The target is a META domain-containing protein from Streptomyces: MSVPQPVTGVDWRVDSLTVGDTTRHAPAVARLRIDADGKAAGNLGCNQFSARVTVHGDHLTFGDLRTTRMACAPDRMDFERALSRALTTGTLLAKADDGKLTLTDGAGDRIQLSRGTPG

The starting nanobody, numbered sequentially along its chain: QWQLVESGGGLVQAGGSLRLSCTASGFTVSDVNVGWYRQTAGNEREWVAWIFSSGYTDYADSVKGRFTISRDNAKNTVYLQMNSLKPEDTAVYYCAAWDPDSPEEEVDIYWGQGTPVTVSS

Here is the predicted structure of the unmutated complex.
């Protein structure tokens, strides 16, 4: 039996992004934190971001995405663009248990995250 | 005009410590997010640590437990205390600032000029 856990107040590491049949492994810096007040922040693979999150039950909608304008290697920039699109394309179903979080959109694309390790 | 000036770099033996300073002018460091990055020749800049306007801090895995980021609002300065230094910490260290509340979708990031750190074995 898995133990449910809150989505908010957790330092999530982004592990991977799956779009269609393609899974991209995230850069080590990729992070997501969602606060109880509806603010989200972290790093998309190269740039820092902030956003607003609306919660409807187990569904999340990200809006007002803002990012910094740093340049990184092409693979990190490609991951960042794909993650930005996945976060903001629509409503995401959130499932969090056992230190894992999966965000799934209506097309079945998935963002997979794990709880950050204490330093 | 926003400006950042790094200082405190130098040559230090492995196991030693340095404190880097990043002093801001043209804005208040507690109103923005500030990060430290480092760069070696031929490589992209690597994130090291950040401190958000809220006080939230986080670190790259390679420096957790050895480096501490902090802020002194009276001096308008962000510090990076680097302990237990290793030769692989050798790099040019840059501070960077960005406004988390900017109305723009693409937020400008402002960089200092960098301060070199060399850790000898």
């Amino acid at each position: 039996m898995s133990v449910p856990q809150p989505v908010t107040g957790v330092d999530w590491r982004v592990d991977s992004l799956t779009v269609g049949d393609t899974t991209r492994h995230a850069p080590a810096v990729a992070r997501l934190r969602i606060d109880a007040d509806g603010k989200a922040a972290g790093n998309l693979g190269c740039n820092q971001f902030s956003a607003r999150v609306t919660v409807h039950g187990d569904h999340l909608t990200f809006g007002d995405l803002r990012t910094t304008r740093m340049a990184c290697a092409p693979d990190r920039m490609d991951f960042e663009r794909a993650l930005s699109r996945a976060l903001t394309t629509g409503t995401l179903l959130a499932k969090a248990d056992d230190g894992k979080l999966t965000l799934t959109d209506g097309a079945g694309d998935r963002i997979q995250l794990s709880r950050g390790t204490p330093g | 005009q926003w400006q950042l000036v790094e200082s405190g770099g130098g040559l230090v033996q492995a196991g030693g410590s340095l404190r880097l300073s990043c002093t801001a002018s043209g804005f208040t460091v507690s109103d923005v997010n500030v990060g430290w990055y480092r760069q070696t020749a031929g490589n992209e800049r690597e994130w090291v640590a950040w401190i958000f306007s809220s006080g939230y801090t986080d670190y790259a895995d390679s420096v957790k437990g050895r480096f501490t980021i902090s802020r002194d609002n009276a001096k308008n300065t962000v510090y990076l205390q680097m302990n237990s230094l290793k030769p692989e910490d050798t790099a040019v260290y840059y501070c960077a600032a960005w406004d988390p509340d900017s109305p723009e979708e693409e937020v400008d990031i402002y960089w200092g000029q960098g301060t070199p750190v060399t850790v000898s074995s």

Every structure and effect on binding described here is a computed prediction, not a measurement.

Up, down or flat: where does binding go after the binder substitutions E105->Q and D108->W? Far down, in the prediction. In the starting design's CDR3 loop, E105 forms a backbone-to-backbone hydrogen bond with target T67, and D108 makes a salt bridge with target R69. Tryptophan cannot supply that charge, which may be why the variant has no reliable placement.

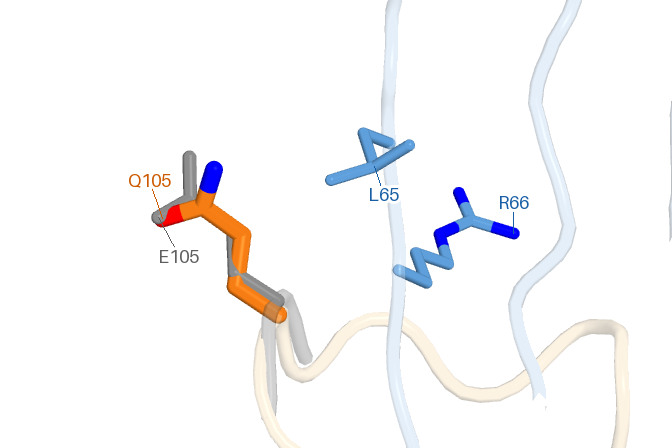
E105->Q near target L65 and R66, with the old side chain gray, the new one orange and target residues blue. Here and below, any dashes link polar atoms that lie close in one sampled model; the text goes by what most predictions agree on, which may be fewer bonds.

Is binding better after E105->S and I109->N, or not? Not; it is predicted to be far worse. Binder I109 only grazes target T68 and M70, but polar asparagine may suit the greasy methionine poorly. The variant's position is too uncertain to check this.

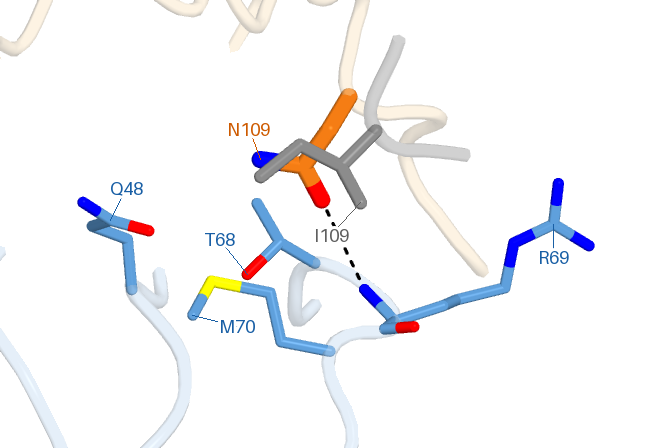
I109->N beside target Q48, T68, R69 and M70.

Would I regret ordering V34->I with P100->E? Not really; predicted binding is about the same, and the starting design remains the current lead. Neither residue at binder position 34 steadily touches the target. Where P100 brushes target S50, E100 makes backbone hydrogen bonds to target S50 and R66. Binder E104 also gains one to R66, but E105 loses its bond to target T67, so the changes may cancel.

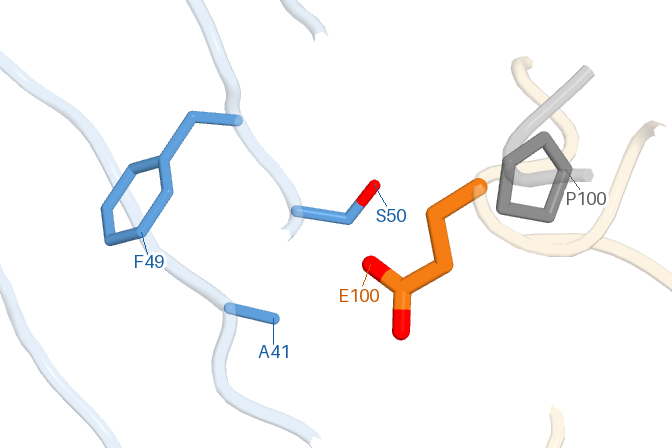
P100->E beside target A41, F49 and S50.

Is binding preserved, improved or reduced following E105->S and I109->Y? Greatly reduced, as modelled, with no dependable bound arrangement. Tyrosine may fit poorly where isoleucine skims target T68 and M70, but this trial shares E105->S with the second, so serine could explain both.

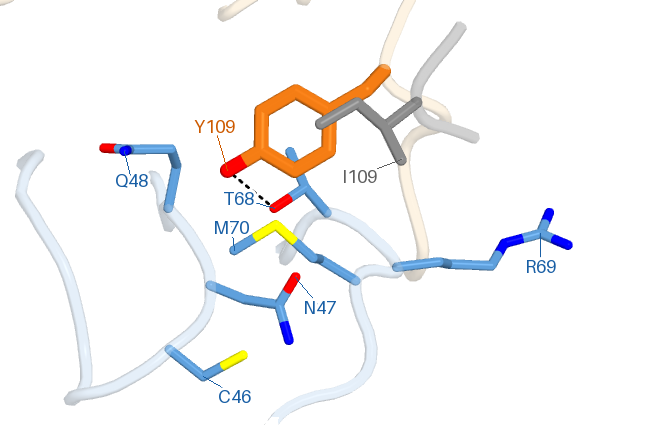
I109->Y among target C46, N47, Q48, T68, R69 and M70.

Does Y56->F with P100->N weaken or strengthen the association? It sharply weakens the predicted association. Binder Y56, in CDR2, rests against target D11 and hydrogen-bonds to it. Phenylalanine lacks the hydroxyl, while losing proline may loosen CDR3 near target S50. Neither explanation is isolated, and the new contacts are uncertain.

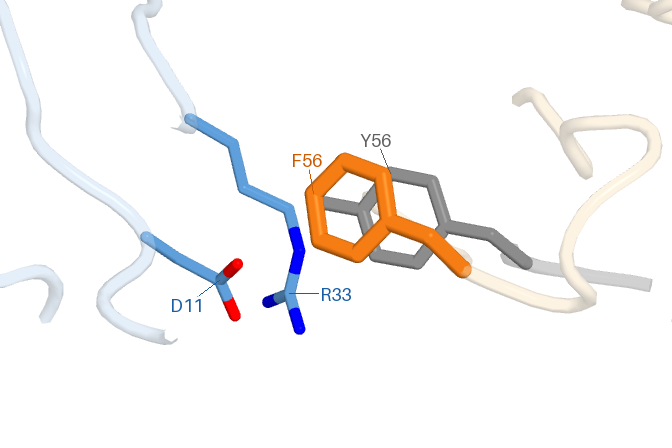
Y56->F beside target D11 and R33.

Does binding go up, go down or stay flat after W50->H and S102->Y? Steeply down, by prediction. Binder W50 lies against target R31, N43 and Q48, a surface the smaller histidine probably covers less well. Tyrosine might also disturb the turn where S102 makes a backbone hydrogen bond to target R66. No convincing complex emerges.

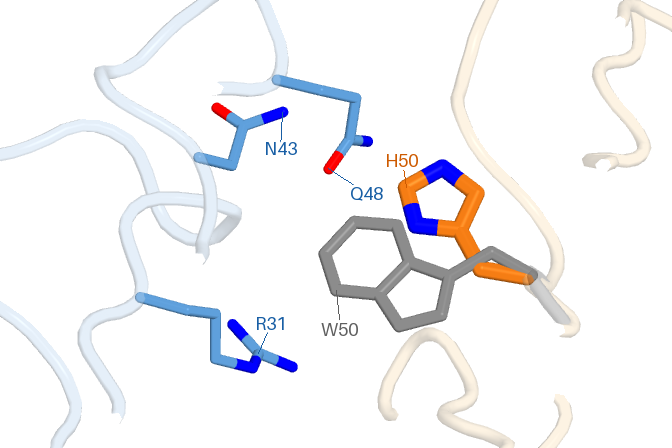
W50->H overlaid on the earlier design's pose, with target R31, N43 and Q48.

Is binding better after E105->V and V107->F, or not? Better, yes, in the prediction, and this variant becomes the current lead. V105 keeps the backbone pairing with target T67, and F107 keeps it with target T67 and R69. The larger ring extends the packing from target T67 and T68 to R66, although binder Y37 loses touch with target M70. Either the ring or valine's preference for an extended backbone could account for the gain.

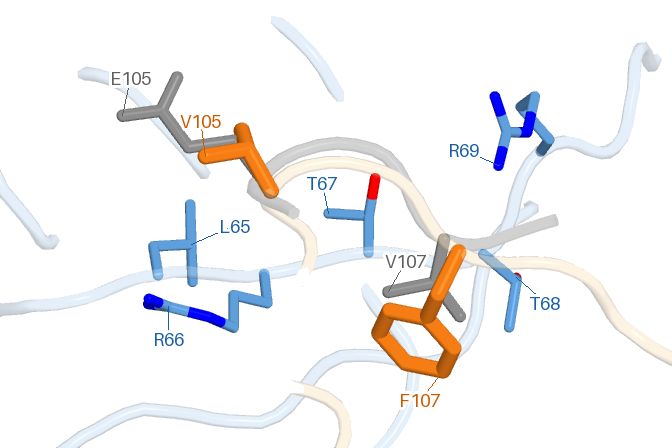
V107->F and E105->V along target L65, R66, T67, T68 and R69.

Are W98->L and I109->T substitutions I would regret ordering? Probably; expected binding gets far worse. In the current lead, W98 presses against target Q48 and T68, and I109 against target T68 and M70. Shrinking both plausibly hollows out this patch, though the variant cannot be placed with confidence.

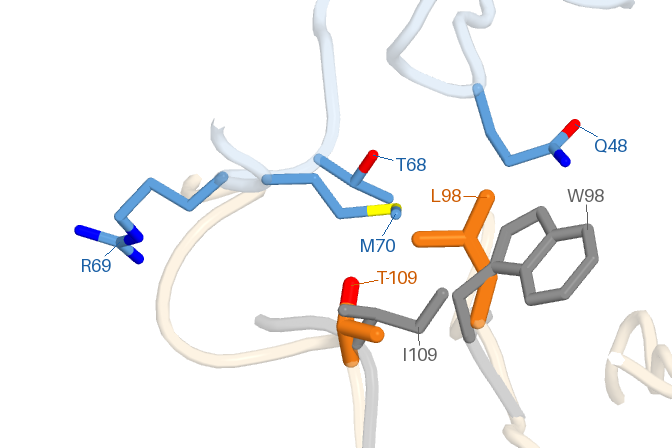
W98->L and I109->T overlaid on the earlier design's pose, with target Q48, T68, R69 and M70.

Following S102->I and D108->Y, is binding preserved, improved or reduced? Heavily reduced, as computed, and the bound geometry is unclear. An aromatic residue again replaces the aspartate that pairs with target R69, suggesting that the charge matters. Branched isoleucine could also upset the backbone bond from position 102 to target R66.

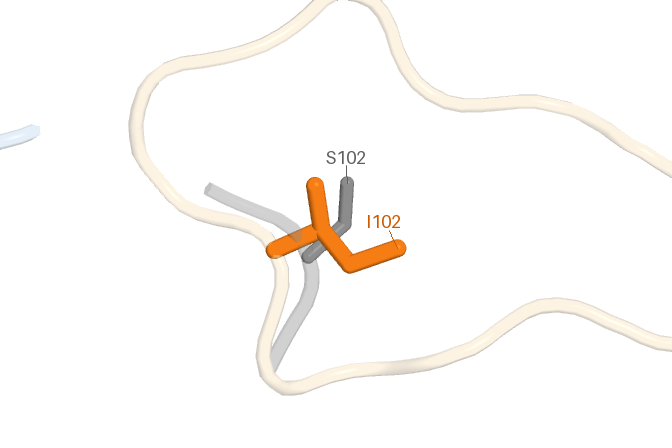
S102->I overlaid on the earlier design's pose, with no target residue close enough to draw.

Do W50->Y and Y56->T weaken or strengthen the association? They are predicted to weaken it greatly. In the current lead, W50 covers target R31, N43 and Q48, while Y56 leans on target D11 and R33. Both replacements are smaller, so lost CDR2 packing is a reasonable guess, with no trustworthy structure to confirm it.

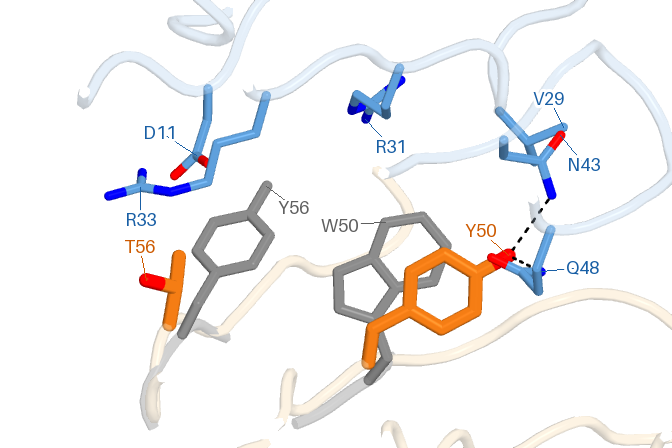
W50->Y and Y56->T with target D11, V29, R31, R33, N43 and Q48.

Up, down or flat: how does binding move after P103->I and E106->D? Far down, as modelled. P103 makes a backbone hydrogen bond to target R66, and E106 makes one to target R69 while lying against it. Aspartate keeps the charge but shortens the reach, and isoleucine may reshape the turn. Where either ends up is unresolved.

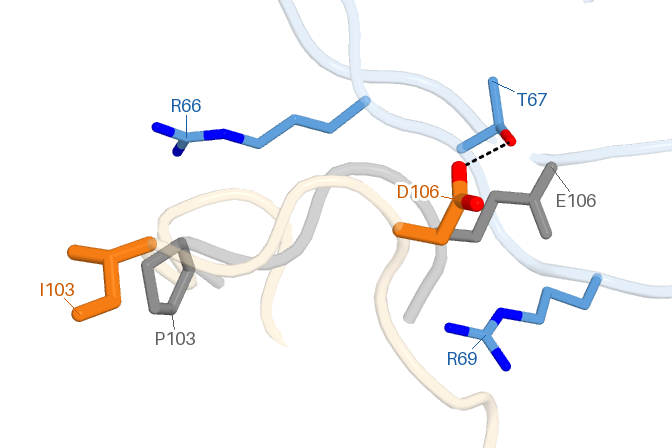
E106->D and P103->I beside target R66, T67 and R69.

Is binding better with W98->H and E106->Y, or not? No, the prediction is much worse. Histidine offers target Q48 and T68 less surface than tryptophan, and tyrosine removes a negative charge beside target R69. Either could explain why the variant finds no well-defined position.

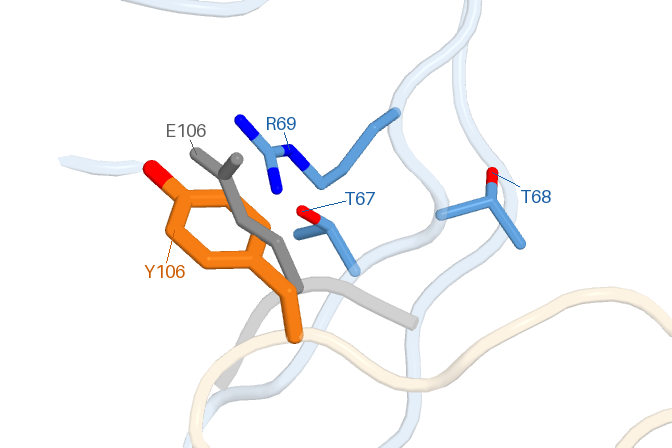
E106->Y beside target T67, T68 and R69.

Would I regret ordering Y59->T with E104->Q? Probably; predicted binding gets worse. Before and after, binder position 59 only skims target R31 and G119, and position 104 hardly meets target R66. These contacts do not explain the decline, but binder F107 loses its backbone bond with target R69, hinting at an indirect effect.

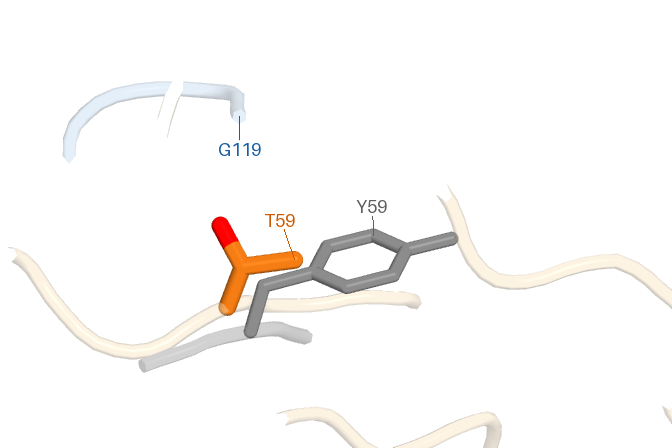
Y59->T near target G119.

Is binding preserved, improved or reduced following S102->P and P103->D? Improved, by prediction, and both substitutions join the current lead. P102 nestles against target R66, where serine made a backbone hydrogen bond, and D103 retains its predecessor's backbone bond to that arginine. Proline may steady the turn while aspartate complements the nearby positive charge. Elsewhere, binder Y37 regains target M70, W50 reaches target G42, and Y56 recovers its hydrogen bond to target D11.

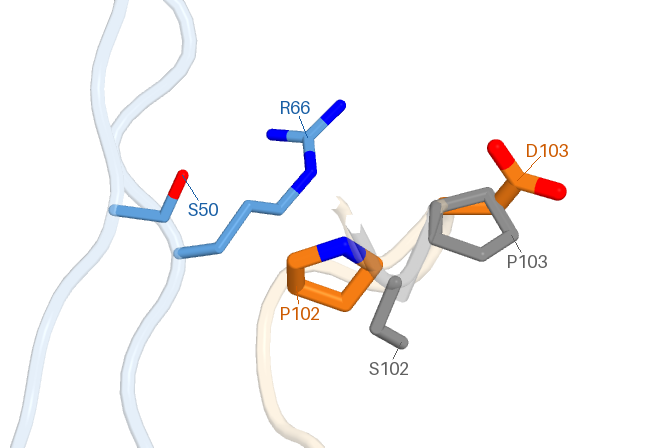
S102->P and P103->D beside target S50 and R66.

Does W98->N with V105->Q weaken or strengthen the association? It weakens the modelled association severely, leaving no credible placement. Asparagine probably cannot replace the broad ring against target Q48 and T68. The trial also removes V105, which now touches target R66 as well as pairing with the backbone of target T67.

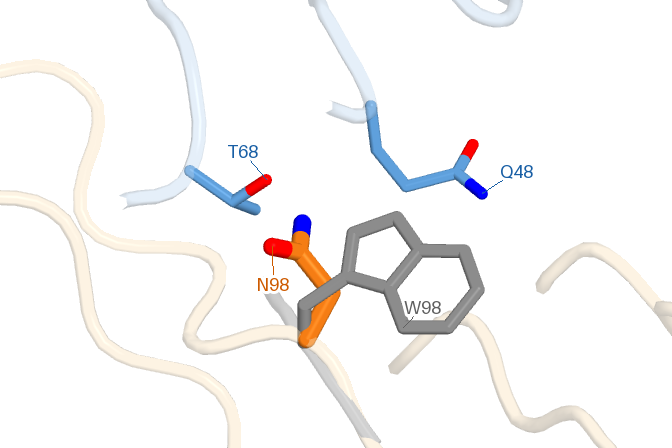
W98->N overlaid on the earlier design's pose, with target Q48 and T68.

Is binding up, down or flat after D58->N and D101->N? Up, as computed, making this the current lead. Binder position 58 trades a salt bridge with target R31 for hydrogen bonds to target D11 and R31. Position 101 gives up a salt bridge with target R52 and just brushes target K39, while binder Y37 again leaves target M70. A neutral amide may suit the mixed charges of D11 and R31 better than an acid, but neither substitution is tested alone.

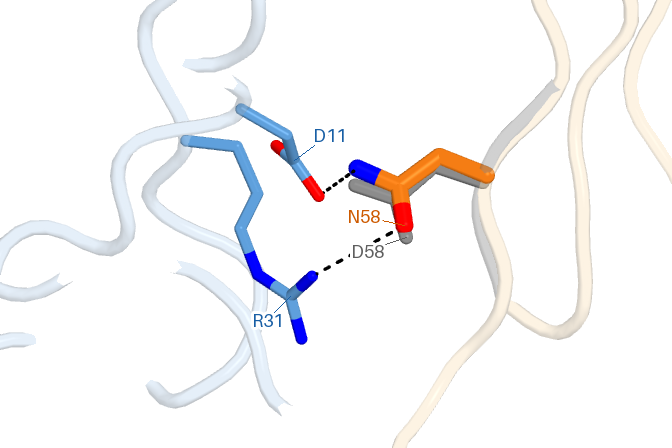
D58->N beside target D11 and R31.

Is binding better after W98->F and P100->E, or not? Not; it is predicted to be far worse, with no settled arrangement on the target. P100->E was tolerated in the third trial, albeit in a different background, so suspicion falls on W98->F. Even an aromatic replacement may fail to match tryptophan against target Q48 and T68.

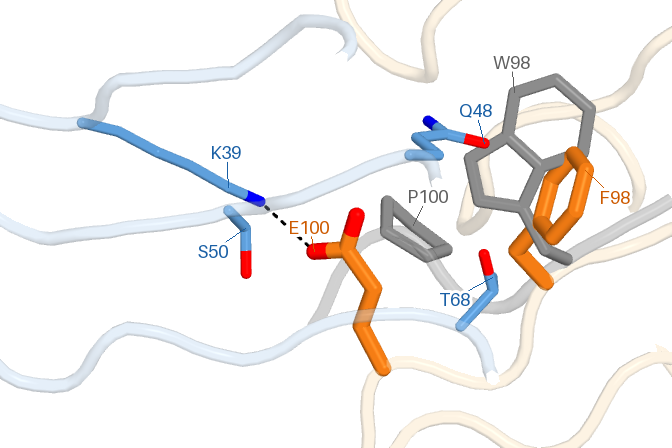
W98->F and P100->E with target K39, Q48, S50 and T68.

The best design overall carries D58->N, D101->N, S102->P, P103->D, E105->V and V107->F, and is predicted to bind far better than the start, with a confidently modelled interface: QWQLVESGGGLVQAGGSLRLSCTASGFTVSDVNVGWYRQTAGNEREWVAWIFSSGYTNYADSVKGRFTISRDNAKNTVYLQMNSLKPEDTAVYYCAAWDPNPDEVEFDIYWGQGTPVTVSS

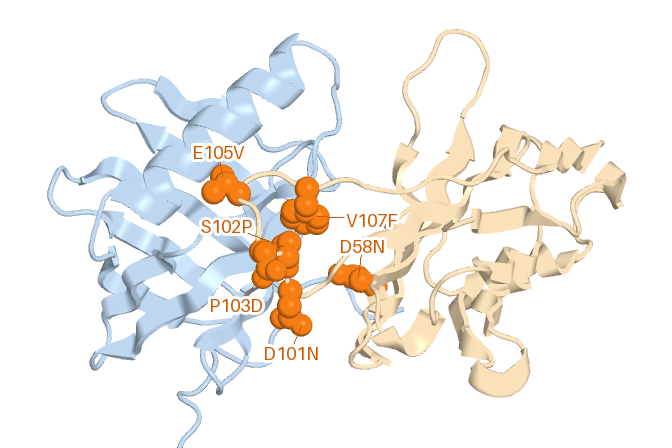
The whole final complex, with the target pale blue, the binder pale orange and side chains that differ from the start as orange spheres.

The predictions favor a binder whose CDR3 runs along target residues 66 to 70, pairing backbone to backbone with T67 and R69. On the binder, that means valine at 105 together with phenylalanine at 107, proline and aspartate at 102 and 103 beside target R66, and acidic E106 and D108 facing target R69. Hydrophobic I109 and W111 cover target M70, and W98 spans target Q48 and T68.

In CDR2, they favor the large aromatics W50 and Y56, with F52 against target A41 and a neutral amide at 58, tested only alongside N101. The framework adds complementary charges, E44 for target R76 and D61 for target R13 and R31, while W47 rests on target V29 and R31.

They disfavor shrinking binder W98 or W50, replacing Y56, E106 or I109, putting an aromatic at 108, or using serine or glutamine at 105. Because every trial pairs two substitutions, each of these single-position preferences remains an inference.